Designing a nanobody against response regulator rcp1

The target is response regulator rcp1 from Bacteroidota: MNKNGAIVVVEDDIDDQEMFKDVFSELNYKNEIIFCSDGQQALNYLTATAAEPFIVFSDINMPNLNGIELRKQIHENENIRIKTIPYLFFTTSAEHDAVVEAYSKSIQGFFIKPSSYNDLKDVLKTIIEYWQKCESPIYVK

The starting nanobody, numbered sequentially rather than by an antibody scheme: QVQLQESGGGLVQPGGSLRLSCAASGSTSNILFMGWYRQPPGKQREWVATINTDGKTQYADSVKGRFAISRDNAKNTVYLQMNDLKPEDTAVYYCNAQEGMDNSWGQGTQVTVSS

A model of the two together, with the target as the first chain:
Amino acid sequence: MNKNGAIVVVEDDIDDQEMFKDVFSELNYKNEIIFCSDGQQALNYLTATAAEPFIVFSDINMPNLNGIELRKQIHENENIRIKTIPYLFFTTSAEHDAVVEAYSKSIQGFFIKPSSYNDLKDVLKTIIEYWQKCESPIYVK
Amino acid sequence: QVQLQESGGGLVQPGGSLRLSCAASGSTSNILFMGWYRQPPGKQREWVATINTDGKTQYADSVKGRFAISRDNAKNTVYLQMNDLKPEDTAVYYCNAQEGMDNSWGQGTQVTVSS
């Protein structure tokens, strides 16, 4: 886990993208923020990046490679160096049971997508602070 | 901000070829990837091909072996060579540039493969 690595957000909905951007602008983390508009952009970034990302936030329902398939390809790809990166899903309540059943053992978090700016900010801050407090193998000394 | 302008679309018979161009202008220093998407009539926009700053290329399975993406860094231009065109390749083709926090999209160019 690279605490200084990029925060990757995979979200296809333009309004949700803008809400994420506004929240990250307010939180002002020093991590680079990478926005991917679909799972294929995320896979392309993750296969080409030289530095290990810090964390991935992903929607599930996306064109061109949905979030479940993205997670599967990342996990199965021996050439991707992101094996310890926290991977978290956001979804609507209508999809909750299907996603939890399929992937509850393989992801580091599963959240109902907040509908308000402040709720989204609170959830993202909580998740990032949790993972920032974990020990990093690179800097254990 | 990046501005993208596509060109090279048109009408072609099955088995024919077209070459699409996408010129990037403006603040291009933050572009991580450029690529092509397409939107067939009545369908969602789908990914076609991507090229990164190091020249690594990736293709959708439906176009592998027929399409080739390339770029000219001096011109900030990305090309899509489309060979052996099929009726199912009929779509509006969109150029995309991924810039970390932002995605930029062109206006699209129509490709029609008429049987």

Every structure and outcome here is a model's prediction, unverified by measurement.

Problem. In the binder, Phe33 in CDR1 rests on the target's Asn44 and Tyr45, and Asp102 in CDR3 forms a salt bridge with the target's Lys21. Would a Phe33Trp, Asp102Glu variant outcompete its parent, the starting design?

Solution. Plausibly not; they look evenly matched, so the parent stays. Trp33 lies against the target's Ile34, Cys36 and Tyr45, and Glu102 keeps the bridge. Contacts gained and lost elsewhere may cancel out.

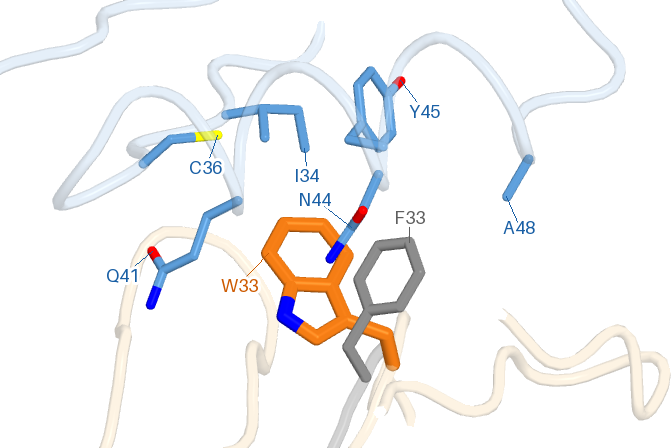
Phe33Trp near the target's Ile34, Cys36 and Tyr45, with the old side chain gray, the new one orange and target residues blue. Dashes in these pictures mark polar contacts in a single prediction; the text goes by what most predictions agree on, which may be fewer bonds.

Problem. The binder's Thr50, in CDR2, hydrogen-bonds to the target's Asn44, which Phe33 also touches. Assume Phe33Val and Thr50Asn are introduced. Is binding predicted to drop?

Solution. Yes, it is, and the parent stays. No reliable pose emerges. Valine may be too short to cover the target's Tyr45, but either change could be responsible.

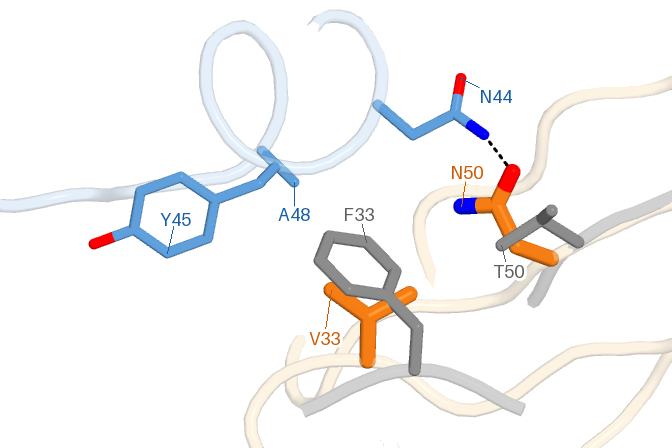
Phe33Val and Thr50Asn near the target's Asn44, Tyr45 and Ala48.

Problem. The binder's Asn52 (CDR2) grazes the target's Ala48, and its Asn96 (CDR3) hydrogen-bonds to the target's Gln41. Do Asn52Arg and Asn96Lys make a better binder?

Solution. No, the two are predicted to be on par, and we keep the parent. The variant docks differently, with Arg52 pairing with the target's Asp22, and Lys96 with its Asp13 and Asp15. The positive charges seem to favor another, acidic surface.

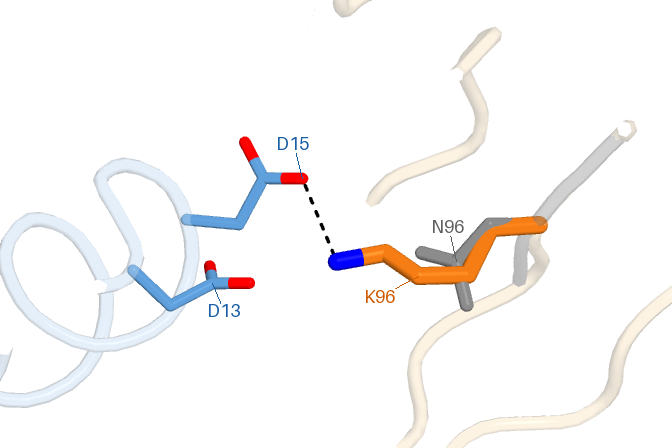
Asn96Lys with the target's Asp13 and Asp15, the parent overlaid on the variant's pose.

Problem. In CDR3, Gly100 makes a backbone-to-backbone hydrogen bond with Phe35 in a target strand. Weaker or stronger: the binder with Gly100Leu and Phe33Asn?

Solution. Much weaker, the model predicts, so both are discarded. With no trustworthy pose, we can only suspect that small, polar asparagine is a poor substitute for a ring against the target's Tyr45.

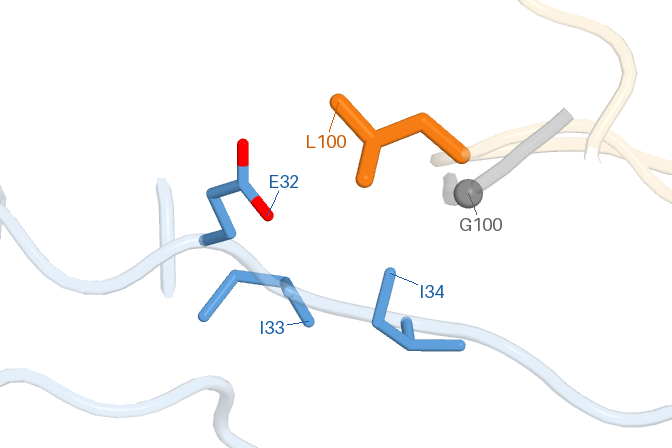
Gly100Leu near the target's Glu32, Ile33 and Ile34.

Problem. Met101 in CDR3 touches the target's Lys21, Ile33 and Phe35, and its backbone hydrogen-bonds to that lysine. Would you expect Met101Ile to help the binder engage?

Solution. No, predicted engagement seems unaffected, and the parent stays. Ile101 still meets the target's Lys21 and Phe35, suggesting that another hydrophobic side chain can serve here.

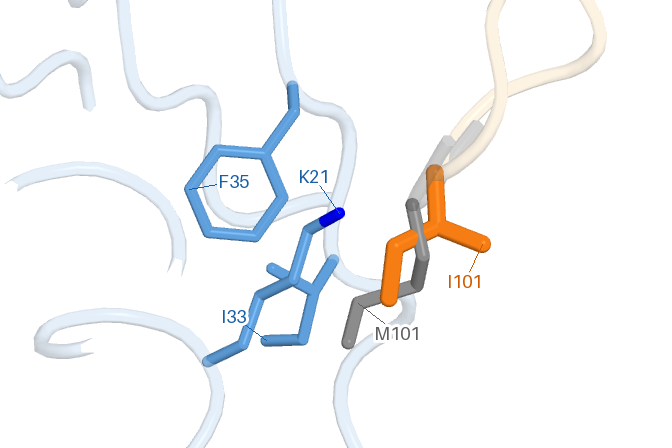
Met101Ile with the target's Lys21, Ile33 and Phe35.

Problem. Would a variant with Phe33Arg and Met101Thr, altering both of those hydrophobic contacts, outcompete the parent?

Solution. No, it would plausibly lose by a wide margin, so we drop it. The model cannot place it reliably, perhaps because two nonpolar contacts become more polar at once.

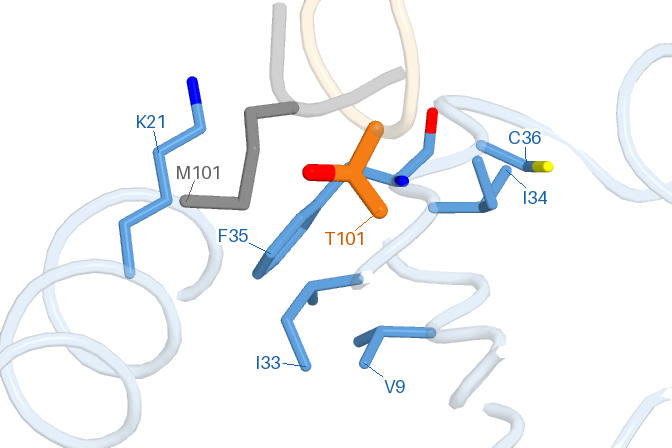
Met101Thr, overlaid on the parent's pose, near the target's Lys21, Ile33 and Phe35.

Problem. Leu32 in CDR1 leans on the target's Tyr45, while Thr50 bonds to the target's Asn44. Assume Leu32Val and Thr50Arg are introduced. Is binding predicted to drop?

Solution. Yes, sharply, and the parent stays. No dependable pose forms. A long arginine may not fit where threonine sits, though the valine could also contribute.

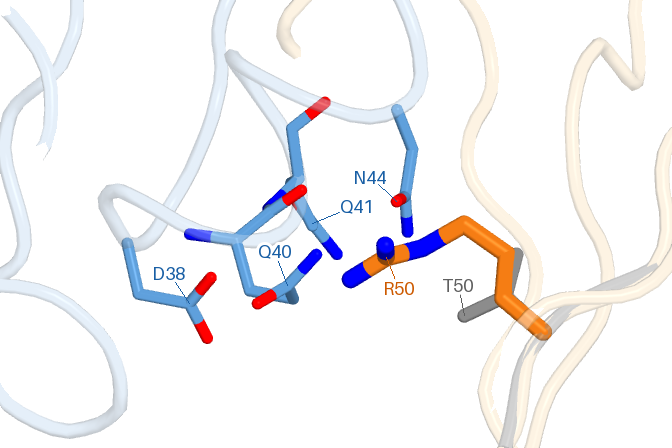
Thr50Arg, overlaid on the parent's pose, near the target's Asp38, Gln40, Gln41 and Asn44.

Problem. Gln98 in CDR3 hydrogen-bonds to the backbone of the target's Phe35 and lies against its Gln41. Is the Gln98Leu version a better binder?

Solution. Yes, it is predicted to be, and it becomes the parent. Leu98 gives up the hydrogen bond but stays against the target's Gln41. With the target's Ile34 and Cys36 nearby, burying a nonpolar side chain probably pays better.

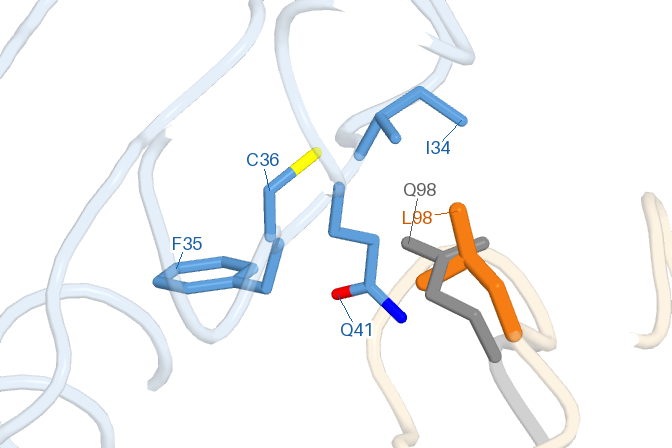
Gln98Leu with the target's Ile34, Phe35, Cys36 and Gln41.

Problem. Asp54 in CDR2 has no lasting target contact, and Gly100 has its backbone bond to the target's Phe35. Weaker or stronger: the binder with Asp54Glu and Gly100Arg?

Solution. Stronger, by prediction, and both carry forward. Arg100 forms a salt bridge with the target's Glu32, while Glu54 only brushes the target's Ala50. The charge pair may outweigh contacts that the binder's Met101 loses, but neither change is tested alone.

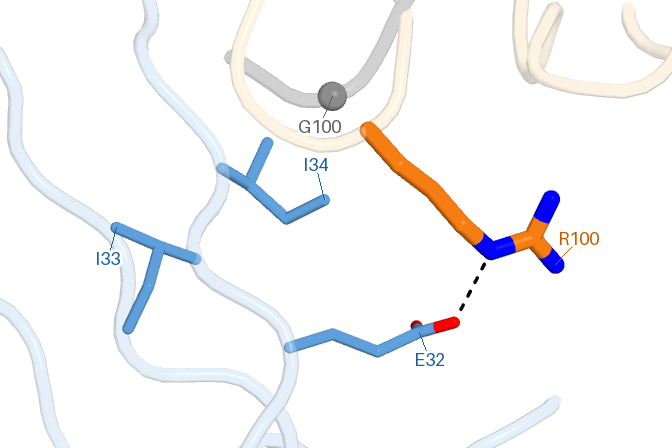
Gly100Arg with the target's Glu32, Ile33 and Ile34.

Problem. The binder's Phe33 now touches the target's Tyr45 and Ala48. Its Met101 touches the target's Lys21 and Ile33, pairing backbones with the latter. Would you expect Phe33Met and Met101Tyr to help?

Solution. Yes, they should help in the model, giving a new parent. Met33 covers the target's Asn44 and Tyr45, while Tyr101 lies on its Glu32 and Ile33 and keeps the backbone bond. Flexible methionine may suit the helix, and a broad ring the strand's edge.

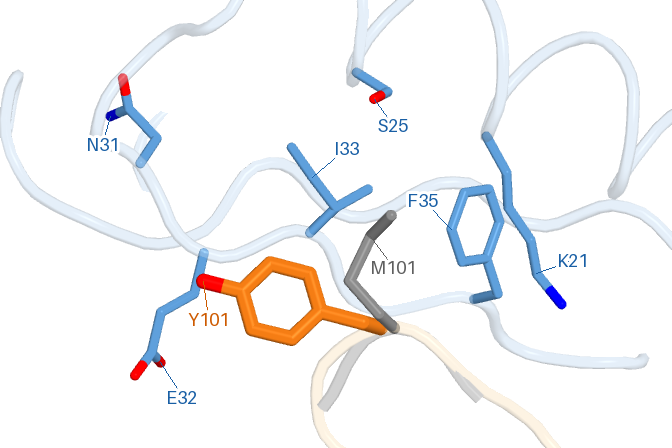
Met101Tyr with the target's Lys21, Glu32 and Ile33.

Problem. The binder's Leu32 now rests on the target's Ile34, and Arg100 pairs with the target's Glu32. Would a Leu32Tyr, Arg100Asn variant outcompete the parent?

Solution. Plausibly not; they look level, and the parent stays. Tyr32 hydrogen-bonds to the target's Glu32, and Asn100 to the backbone of its Ile33. These and other shifted contacts may offset the lost salt bridge.

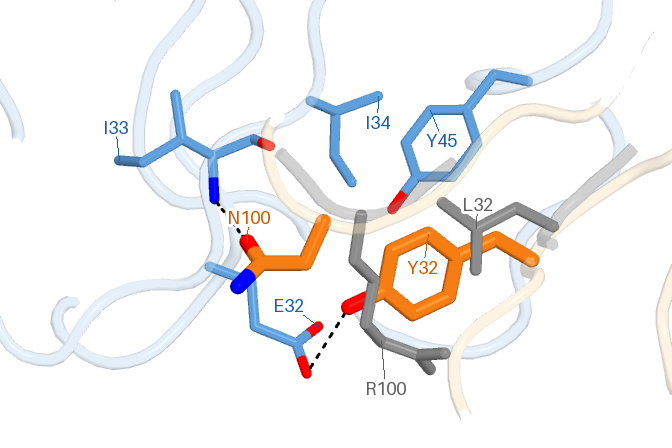
Leu32Tyr and Arg100Asn with the target's Glu32, Ile33 and Ile34.

Problem. The binder's Leu98 now nestles among the target's Ile34, Cys36, Gln41 and Tyr45. Assume Leu98Tyr is introduced. Is binding predicted to drop?

Solution. Yes, steeply, so leucine stays. Tyr98 hydrogen-bonds to the backbone of the target's Gln41 but leaves its Ile34 and Cys36, and the binder's Tyr101 loses its backbone pairing. The ring is probably too bulky for this hollow.

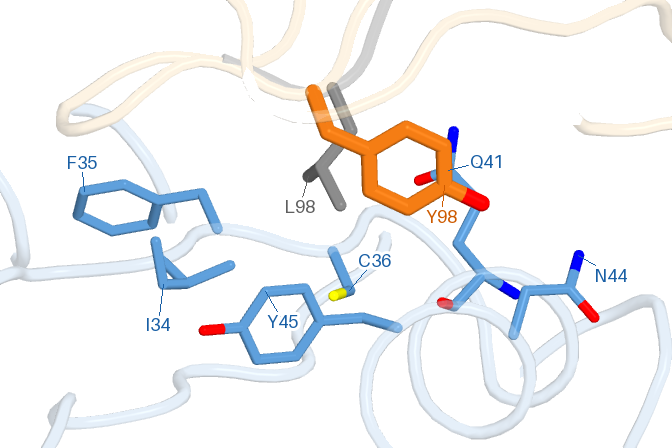
Leu98Tyr with the target's Ile34, Cys36, Gln41 and Tyr45.

Problem. Asn103 in CDR3 hydrogen-bonds to the target's Gln41 and Phe35 backbone, while Leu32 touches the target's Ile34. Do Leu32Asp and Asn103Arg make a better binder?

Solution. No, a far poorer one is predicted, without a credible pose, and we keep the parent. Aspartate may be unwelcome near the target's Ile34 and Glu32, and arginine too long to replace asparagine's bonds.

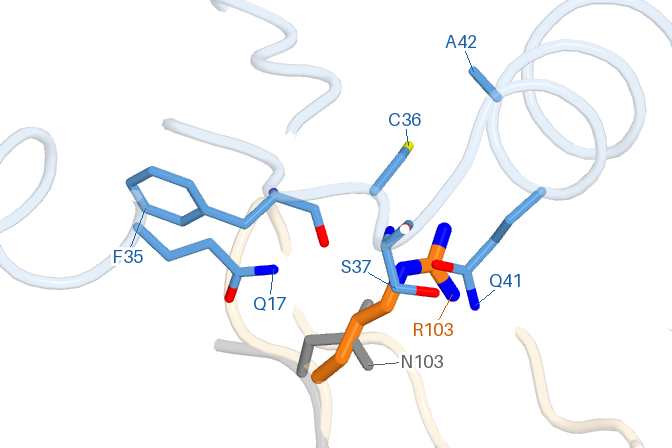
Asn103Arg, overlaid on the parent's pose, near the target's Phe35 and Gln41.

Problem. Weaker or stronger: the binder with Leu98Tyr in the hollow and Asn103Ser at those same hydrogen bonds?

Solution. Much weaker by prediction, with no settled pose, so the parent stays. Tyrosine is already costly alone; serine evidently does not rescue it.

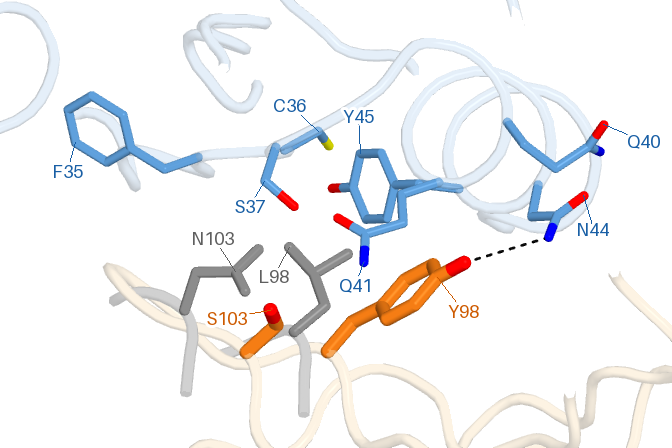
Leu98Tyr and Asn103Ser near the target's Phe35, Cys36, Gln41 and Tyr45.

Problem. The binder's Thr50 bonds to the target's Asn44, and Asn103 to the target's Phe35 and Gln41. Would you expect Thr50Pro and Asn103Val to help?

Solution. No, they are expected to hinder engagement badly, and both are dropped. Pro50 still touches the target's Asn44, and Val103 its Phe35, but neither side chain can hydrogen-bond. Proline may also distort the binder's strand.

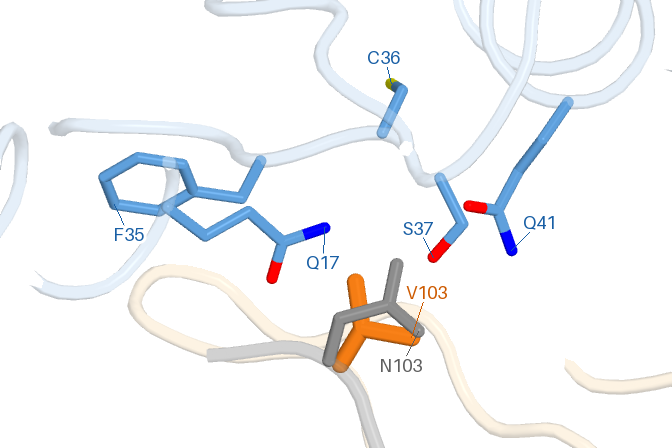
Asn103Val with the target's Phe35 and Gln41.

Problem. In CDR2, Thr57 makes no stable target contact, while Gln58 hydrogen-bonds to the target's Thr47 and Asn44 backbone. Would a Thr57Ile, Gln58Tyr variant outcompete the parent?

Solution. Yes, plausibly it would, and it becomes the parent. Tyr58 keeps a bond to the target's Thr47 and spreads over its Asn44 and Ala48, which may explain the gain. Ile57 stays clear of the target, though an indirect effect remains possible.

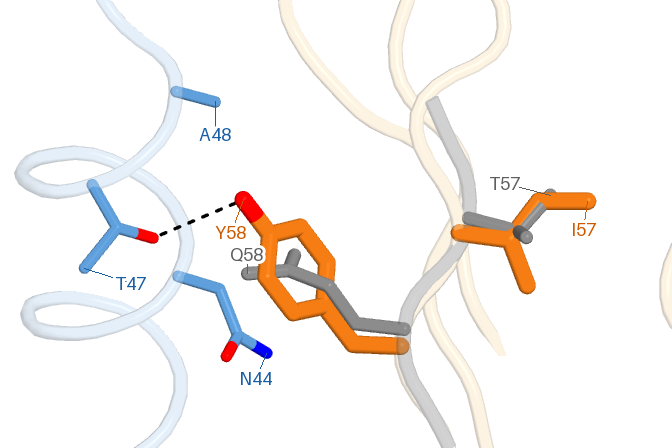
Thr57Ile and Gln58Tyr near the target's Asn44, Thr47 and Ala48.

The best design carries Phe33Met, Asp54Glu, Thr57Ile, Gln58Tyr, Gln98Leu, Gly100Arg and Met101Tyr, and is predicted to bind far better than the start: QVQLQESGGGLVQPGGSLRLSCAASGSTSNILMMGWYRQPPGKQREWVATINTEGKIYYADSVKGRFAISRDNAKNTVYLQMNDLKPEDTAVYYCNALERYDNSWGQGTQVTVSS

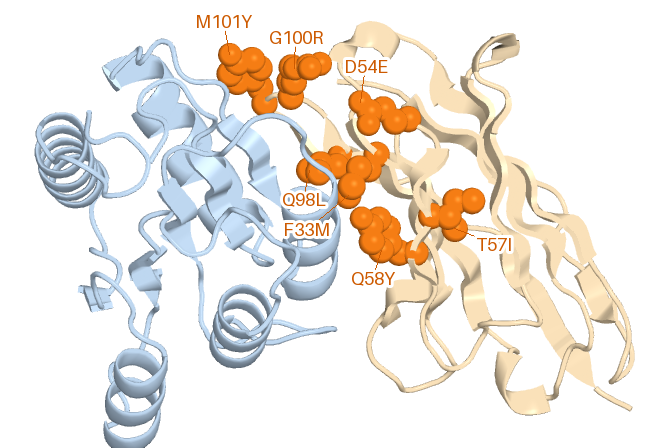
The final complex, target pale blue and binder pale orange, with changed side chains as orange spheres.

What does this target want? The predictions favor a binder spanning its Ile33 to Cys36 strand and its Gln40 to Ala48 helix. The clearest preference is leucine at binder position 98, between the two, over polar glutamine or bulky tyrosine. Along the helix, they favor a sizeable nonpolar residue at binder position 33 and tyrosine at 58. Along the strand, they favor a hydrophobic or aromatic residue at 101.

The favored design also keeps hydrogen bonds from Thr50 to the target's Asn44, from Asn96 and Asn103 to its Gln41, and from framework Tyr37 and the Trp47 backbone to its Asp38 and Asn64. An acid at binder position 102 meets the target's Lys21, and Arg100 meets its Glu32, though that bridge looks replaceable.

The predictions discourage small or charged residues at binder position 33, aspartate at 32, and replacing Thr50 or Asn103. Those warnings come from paired changes, so the blame on each remains uncertain.